Scientist: A phenylalanine stands out on a strand of this site, with small hydrophobic residues nearby and acidic loops to one side. The target is a T9SS type A sorting domain-containing protein from an unclassified Barnesiella: MTTPIAELEVYGKDGTAIDEITVSRVLVAPNPVNQGQKMAVAADQAESIEIYSMQGALVKAERAEETITFVSTDDLTPGIYFMVVKGADYTETVKVIVK

The starting antibody Fv has a heavy chain (HC) and a light chain (LC), each numbered sequentially: VH: DVQLQESGPSLVKPSQTLSLTCSVTGDSVTRGRWSWIRKFPGNRLEYMGYVSKGGKTFYNPSLKSRISITRDTSKNQYYLDLNSVTTEDTATYYCANLSYGYWGQGTLVTVSA VL: DIVLTQSPATLSVTPGNSVSLSCRASQSIIIAFHWYQQKSHESPRLLIKFAVRAVSGIPSRFSGSGSGTDFTLSINSVETEDFGMYFCQQLYDIPSTFGGGTKLEIK

Co-folded model of the target and the binder:
Amino acid sequence: MTTPIAELEVYGKDGTAIDEITVSRVLVAPNPVNQGQKMAVAADQAESIEIYSMQGALVKAERAEETITFVSTDDLTPGIYFMVVKGADYTETVKVIVK
Amino acid sequence: DVQLQESGPSLVKPSQTLSLTCSVTGDSVTRGRWSWIRKFPGNRLEYMGYVSKGGKTFYNPSLKSRISITRDTSKNQYYLDLNSVTTEDTATYYCANLSYGYWGQGTLVTVSA
Amino acid sequence: DIVLTQSPATLSVTPGNSVSLSCRASQSIIIAFHWYQQKSHESPRLLIKFAVRAVSGIPSRFSGSGSGTDFTLSINSVETEDFGMYFCQQLYDIPSTFGGGTKLEIK
Repeated sequence: MTTPIAELEVYGKDGTAIDEITVSRVLVAPNPVNQGQKMAVAADQAESIEIYSMQGALVKAERAEETITFVSTDDLTPGIYFMVVKGADYTETVKVIVK
Repeated sequence: DVQLQESGPSLVKPSQTLSLTCSVTGDSVTRGRWSWIRKFPGNRLEYMGYVSKGGKTFYNPSLKSRISITRDTSKNQYYLDLNSVTTEDTATYYCANLSYGYWGQGTLVTVSA
Repeated sequence: DIVLTQSPATLSVTPGNSVSLSCRASQSIIIAFHWYQQKSHESPRLLIKFAVRAVSGIPSRFSGSGSGTDFTLSINSVETEDFGMYFCQQLYDIPSTFGGGTKLEIK
């Protein structure tokens, strides 16, 4: 199982609780990303970025820059990944598609 | 609520050092990046540099080692020193935390004989 | 340094009409890009972070779009308080740089 804990907590309610998830602290672009291109990970007060395969294996880890971090996809085969972005007071998971 | 306020002289003579203070309230200068930016006549903005946690600095190469940015964590202030000024350094100087879009009010510094 | 070219230099508009402001980067900066407003005698005000994310408290008539090299700030139904200068900024490479600005003025 991958680690989307924050998203699991919101799925317990119909309709109105989902509004908080749509205001994510993390923006990832481009997504989907072509292998070989960089992703920009925009997140205030971020400390770390980890990327997991669908099987739950850690495949990439980066120290985050304060507001935006550029992450290479050269070493990521095409597929679906889960990116976990941690800051001092938050953890967010973003689905990333490498083409 | 974060506030930044510049203070210092409005008139500096050529060849002198321009020294400005940024006073910060609502956040600590020990965290994040604390920048100086200036706006020339004609609306051109120039990023001058920053000081960040641990006292790490970055200076725009265009300032050719004339610039120094320091901080005093006990006063929650950070400073700009720009050496050997000329009339081309006449500008409005801003302190800022660009991560959150907070800017000081700006202070016009005129360099004139 | 990465050059940001804003166009047009001046944009005249009648209140109630919509406008788009352009900023073009000399190389790809992905979404490492902000929009600011600066009115006369005021400090810059951050409008849009990361090309598309409006800052809390910014009126919904402001929106940003683009990625890579071409970026657009759209203002739907311009209001009289919107007149002033608009600047773009890149945060992709050090030193950060700004565009030359677009003056939005009443037609």

Colleague: That is the target's Phe70, initially touched by LC Ile30, Ala32 and Tyr92. Every structure and binding effect here, however plausible, is computed rather than measured.

Scientist: So if I introduce arginine in place of HC Trp34 and leucine in place of LC Phe33, does predicted binding go down?

Colleague: No, it goes up, and this becomes the incumbent. Neither position, in CDR-H1 and CDR-L1, steadily contacts the target before or after. HC Arg33 now rests against target Glu66, and HC Tyr100 trades packing against target Gln45 for a hydrogen bond to its backbone. The effect may be indirect, through loop positioning.

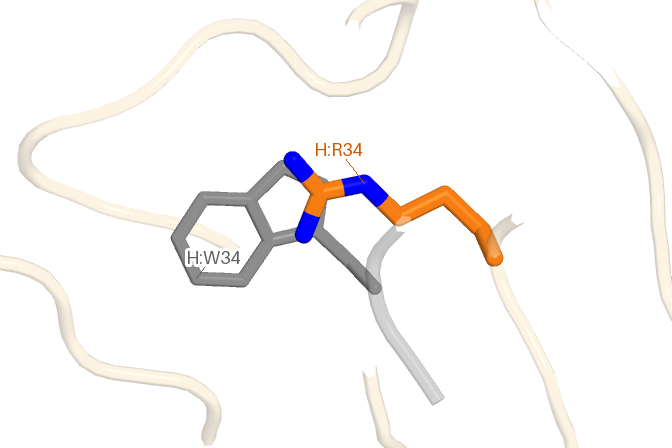
Arginine in place of HC Trp34, with the old side chain gray and the new one orange; target residues, blue in later close-ups, are too distant to appear. Each close-up shows one of several predicted models, with close polar atoms joined by dashes; only those that persist from model to model count as bonds in the text.

Scientist: Verdict on tyrosine in place of HC Arg33 and valine in place of LC Ile30?

Colleague: Predicted to be strongly detrimental, with no reliable docking. Arg33 makes a salt bridge and a backbone hydrogen bond with target Glu66, while Ile30 nestles against target Ala29, Lys38, Ala40 and Phe70. Tyrosine lacks the charge and valine is shorter, so either could be responsible.

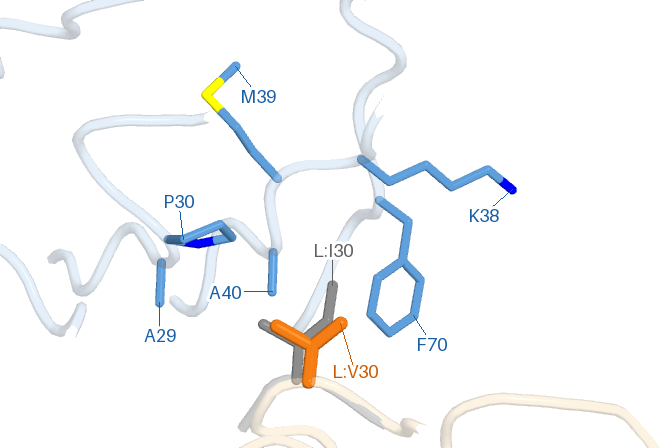
Valine in place of LC Ile30, overlaid on the earlier pose near target Ala29, Lys38, Ala40 and Phe70.

Scientist: Is valine in place of HC Tyr100, with glutamate in place of LC Val52, a neutral change as far as binding goes?

Colleague: No, it's predicted to be detrimental. Tyr100, in CDR-H3, lies against target Asp44 and Thr67 and bonds to the Gln45 backbone. Valine keeps none of this, probably for lack of reach, and HC Ser99 also loses its contacts. LC position 52 only grazes target Leu27 either way.

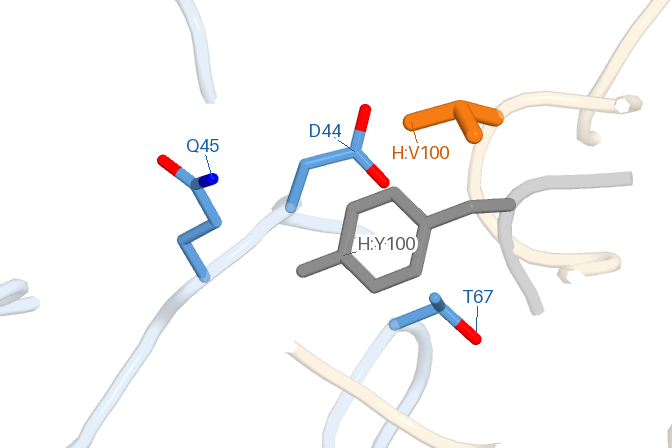
Valine in place of HC Tyr100, beside target Asp44, Gln45 and Thr67.

Scientist: If I put tyrosine in place of LC Phe50 and leucine in place of LC Arg53, both in CDR-L2, does modelled binding fall?

Colleague: Yes, it drops. Tyrosine keeps the ring's contacts with target Ala42, Thr67 and Ile68 and adds hydrogen bonding to Thr67. Leucine meets target Leu27 but gives up arginine's bond to the Ser24 backbone. That loss may outweigh the gains, though this round cannot separate the replacements.

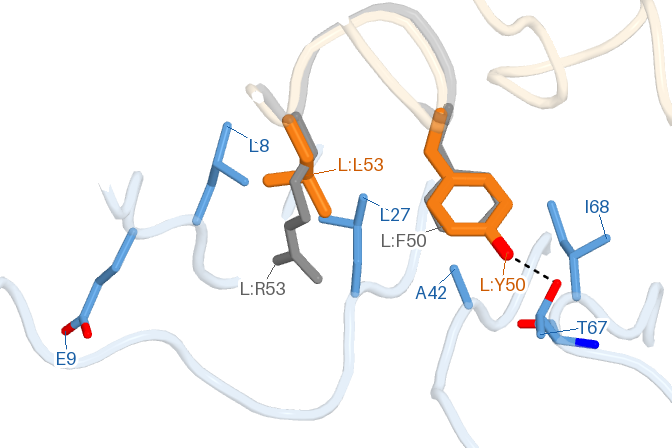
Tyrosine in place of LC Phe50 and leucine in place of LC Arg53, with the old binder overlaid on the new pose near target Leu27, Ala42, Thr67 and Ile68.

Scientist: Your verdict on alanine in place of HC Arg33 and threonine in place of LC Ile30?

Colleague: Very detrimental in the prediction, which finds no dependable complex. Alanine cannot pair with target Glu66, and threonine brings a hydroxyl to the largely nonpolar patch by Phe70. Both changes plausibly hurt.

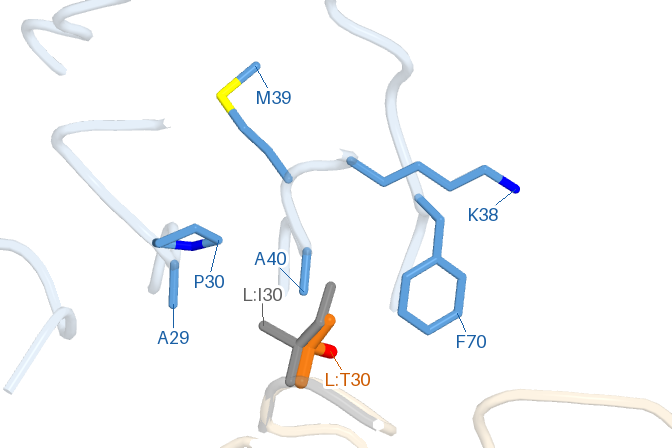
Threonine in place of LC Ile30, overlaid on the earlier pose near target Ala29, Lys38, Ala40 and Phe70.

Scientist: Is it neutral to have lysine in place of HC Ser99 and isoleucine in place of LC Tyr92?

Colleague: No, predicted binding is far worse, and the docking is uncertain. Ser99 hydrogen-bonds to target Glu66 and sits against Thr67, where lysine may be too long despite its suitable charge. Isoleucine also removes the CDR-L3 ring that meets target Phe70.

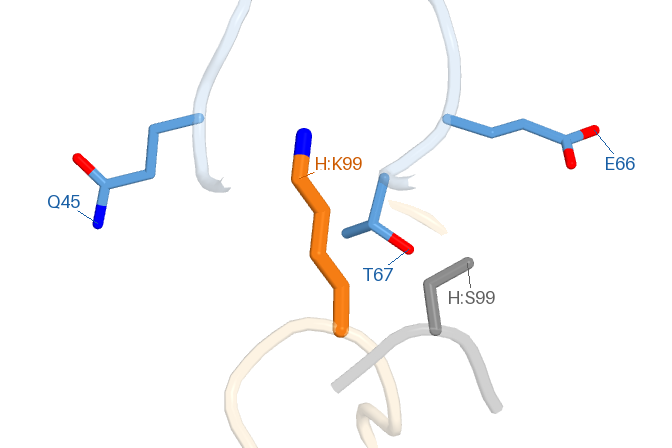
Lysine in place of HC Ser99, near target Gln45, Glu66 and Thr67.

Scientist: With threonine in place of HC Ser99 and lysine in place of LC Arg53, does binding go down?

Colleague: Yes, it's predicted to drop. Threonine keeps the bond to target Glu66, but neighboring HC Tyr100 leaves Asp44 and Thr67 and rearranges against Gln45, perhaps nudged by the extra methyl. Lysine loses the Ser24 backbone bond and merely brushes target Arg25, so keeping the charge doesn't preserve the contact.

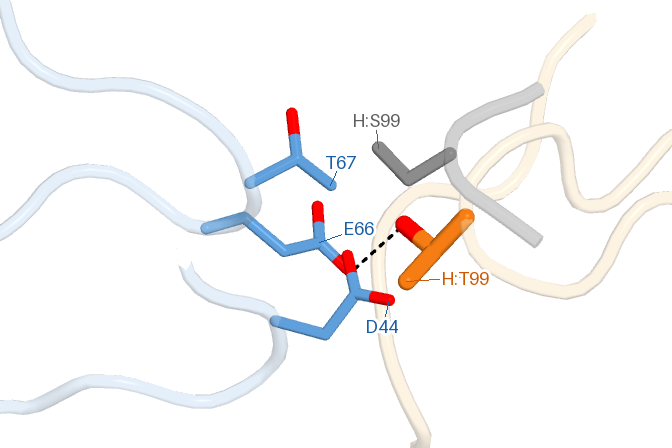
Threonine in place of HC Ser99, with the old binder overlaid on the new pose near target Asp44, Glu66 and Thr67.

Scientist: Verdict on aspartate in place of HC Gly54 and phenylalanine in place of LC Leu91?

Colleague: Strongly detrimental, as modelled. Position 54, in CDR-H2, makes no lasting contact either way. Leu91 skims target Ile68 and Phe70, whereas phenylalanine presses on Ile68. HC Arg33 gains a salt bridge to target Glu65, but packing is lost from Arg33 to Glu66, HC Ser99 to Thr67 and HC Tyr100 to Asp44. The larger ring may disturb the fit.

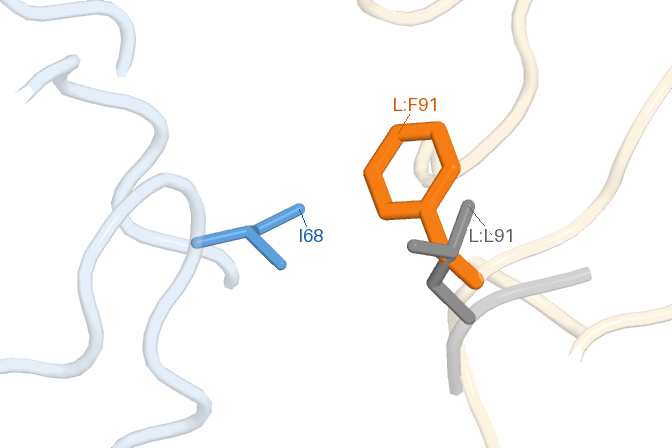
Phenylalanine in place of LC Leu91, beside target Ile68.

Scientist: Would glutamine in place of HC Ser99 and alanine in place of LC Phe50 be neutral?

Colleague: No, the predicted loss is large, and the binder shifts. Glutamine touches target Glu65 and Glu66 without serine's hydrogen bond. Alanine scarcely reaches Ala42 and Ile68, probably leaving a gap where the ring sat. HC Tyr100 loses Asp44, Thr67 and its backbone bond, and new contacts elsewhere don't compensate.

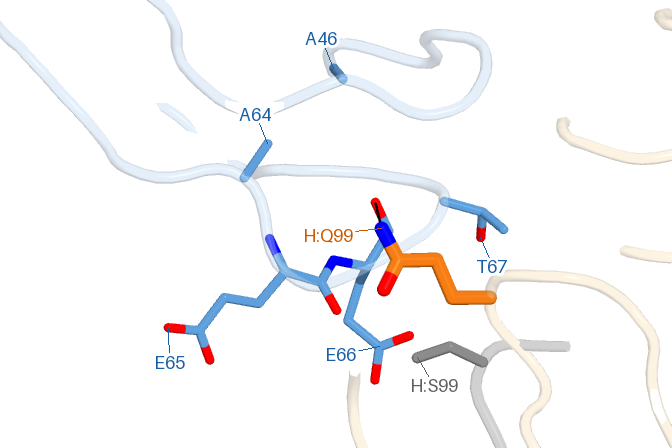
Glutamine in place of HC Ser99, near target Glu65, Glu66 and Thr67.

Scientist: So if I introduce histidine in place of HC Tyr100 and leucine in place of LC Phe50, does computed binding go down?

Colleague: Yes, steeply, and no trustworthy arrangement emerges. Both original rings touch target Thr67. Histidine is shorter than tyrosine and leucine lacks a flat face, so I suspect they cover this region poorly.

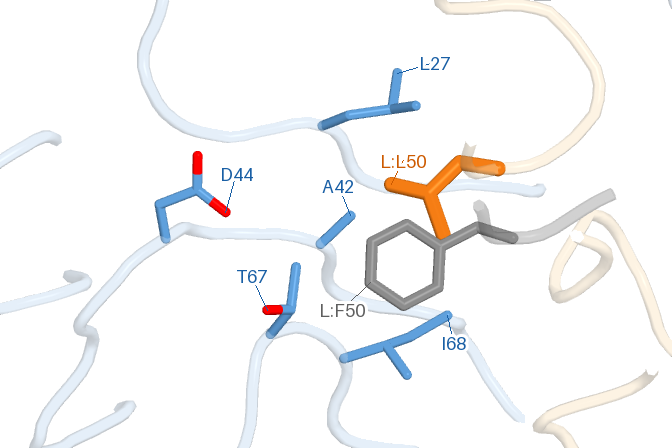
Leucine in place of LC Phe50, near target Ala42, Thr67 and Ile68.

Scientist: And the verdict on leucine in place of LC Ile30 and isoleucine in place of LC Leu91?

Colleague: Predicted to be about neutral, so the incumbent stays. Leu30 keeps target Lys38, Ala40 and Phe70 and exchanges Ala29 for Met39. Ile91 settles against Ile68, while HC Tyr100 loses its Gln45 backbone bond. Preserving size and hydrophobicity seems to be tolerated.

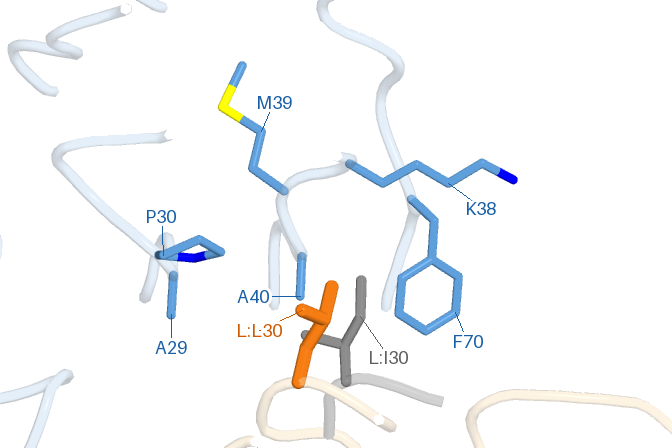
Leucine in place of LC Ile30, near target Ala29, Lys38, Met39, Ala40 and Phe70.

Scientist: Is isoleucine in place of HC Arg33, with valine in place of HC Ser99, neutral for binding?

Colleague: No, it's expected to be very detrimental. Isoleucine keeps the backbone bond and packing with target Glu66, but not the salt bridge. Valine touches Asp44 and Thr67 but has no hydroxyl for Glu66, and HC Tyr100 again loses Asp44 and Thr67. The glutamate probably needs polar side chains as partners.

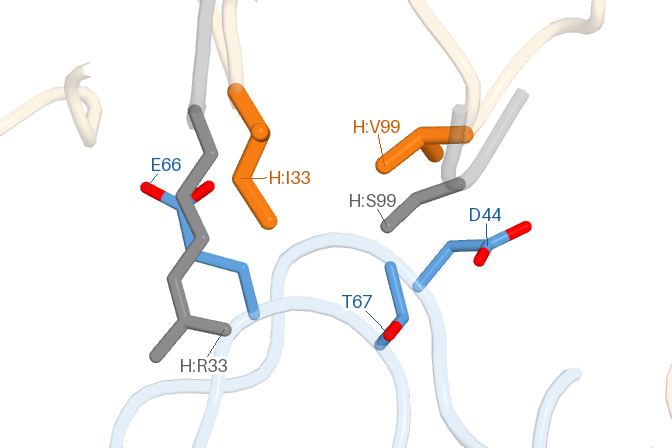
Valine in place of HC Ser99 and isoleucine in place of HC Arg33, with the old binder overlaid on the new pose near target Asp44, Glu66 and Thr67.

Scientist: If I use valine in place of LC Ile30 and asparagine in place of LC Tyr92, does predicted binding decline?

Colleague: Yes, sharply, leaving the binder's position unresolved. Both original residues lean on target Phe70, and shrinking them together probably strips away much of its hydrophobic cover.

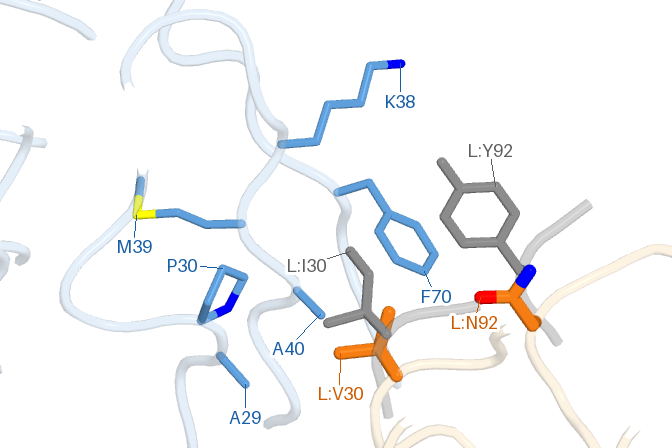
Valine in place of LC Ile30 and asparagine in place of LC Tyr92, near target Ala29, Lys38, Ala40 and Phe70.

Scientist: Verdict on phenylalanine in place of LC Leu91 and threonine in place of LC Ser96?

Colleague: Detrimental, by prediction. Position 96 has no stable target contact with either side chain. Phe91 again presses on target Ile68, and this time LC Phe50 loses its hold there, which suggests the rings compete for space.

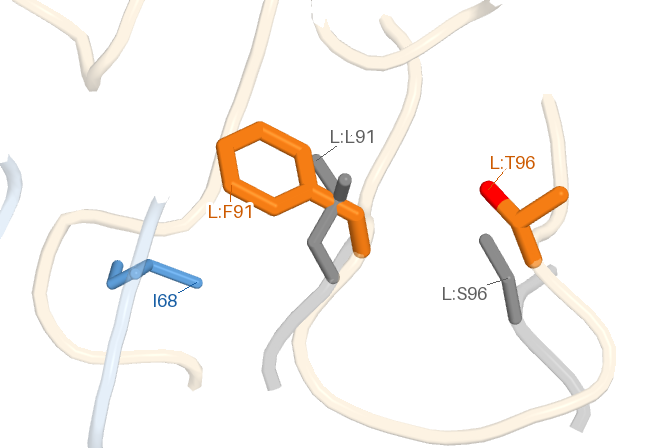
Phenylalanine in place of LC Leu91 and threonine in place of LC Ser96, with target Ile68.

Scientist: Is serine in place of LC Leu91, with aspartate in place of LC Ile94, a neutral change?

Colleague: No, it's predicted to be beneficial, and this becomes the incumbent. Serine, like leucine, only skims target Ile68 and Phe70, and position 94 has no persistent contact before or after. The contacts don't explain the gain, and neither CDR-L3 replacement can be credited alone.

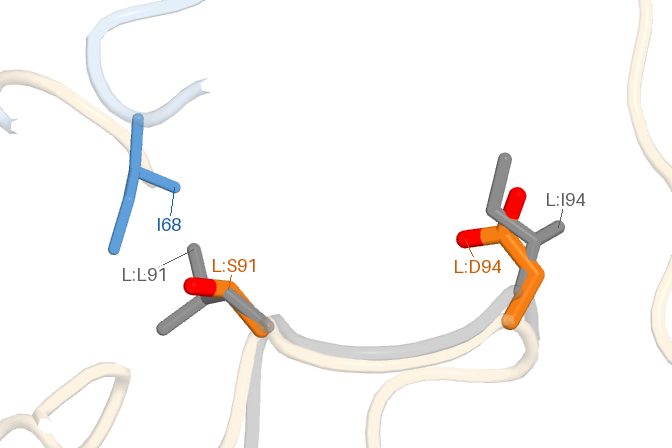
Serine in place of LC Leu91 and aspartate in place of LC Ile94, with target Ile68.

Scientist: So if I introduce threonine in place of HC Ser99 and alanine in place of HC Tyr100, does binding go down?

Colleague: Yes, the predicted drop is large, and the binder moves. Alanine gives up the ring's contacts with target Asp44, Gln45 and Thr67. Threonine keeps Thr67 but loses the bond to Glu66, and HC Arg33 no longer rests against that glutamate. The tyrosine may help seat the whole loop.

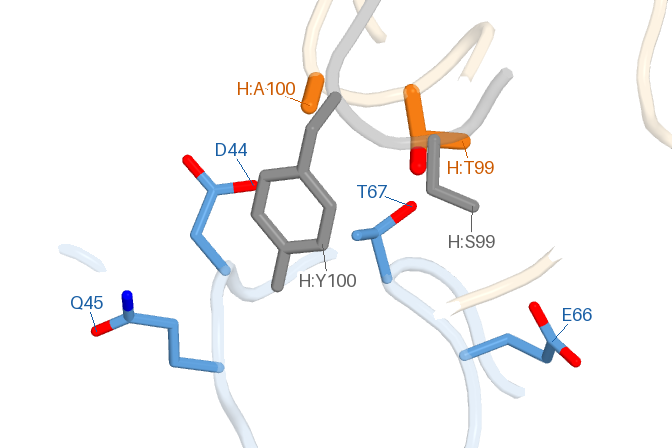
Alanine in place of HC Tyr100 and threonine in place of HC Ser99, near target Asp44, Gln45, Glu66 and Thr67.

Scientist: Which design comes out best overall?

Colleague: The one carrying HC Arg34 with LC Leu33, Ser91 and Asp94, predicted to bind far better than the start, with a confidently modelled interface: VH: DVQLQESGPSLVKPSQTLSLTCSVTGDSVTRGRRSWIRKFPGNRLEYMGYVSKGGKTFYNPSLKSRISITRDTSKNQYYLDLNSVTTEDTATYYCANLSYGYWGQGTLVTVSA VL: DIVLTQSPATLSVTPGNSVSLSCRASQSIIIALHWYQQKSHESPRLLIKFAVRAVSGIPSRFSGSGSGTDFTLSINSVETEDFGMYFCQQSYDDPSTFGGGTKLEIK

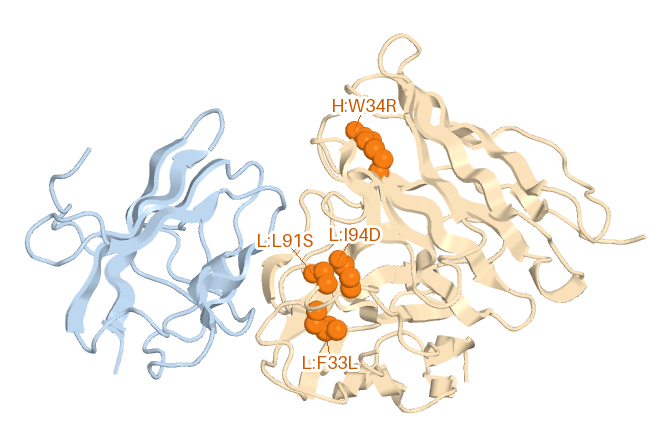
The final complex, with the target pale blue, the binder pale orange and side chains that differ from the start as orange spheres.

Scientist: What does this target want from a binder?

Colleague: The predictions favor hydrophobic cover around target Phe70, from isoleucine or leucine at LC 30 and tyrosine at LC 92, and an aromatic ring at LC 50 over Ala42, Thr67 and Ile68. On the polar side, they favor HC Arg33 and a small HC Ser99 facing Glu66, HC Tyr100 across Asp44, Gln45 and Thr67, and LC Arg53 reaching the Ser24 and Arg25 backbone. LC Ile31 against Leu27, Ala29 and Ala40, and LC Lys49 paired with Asp44, also contribute contacts but are untested.

Every round changes residues in pairs, so individual preferences are inferences. Still, the predictions argue against shrinking the hydrophobic anchors, removing those arginines, enlarging HC Ser99 or putting a ring at LC 91. The computed gains come from keeping the main contact residues and changing positions that touch the target little or not at all.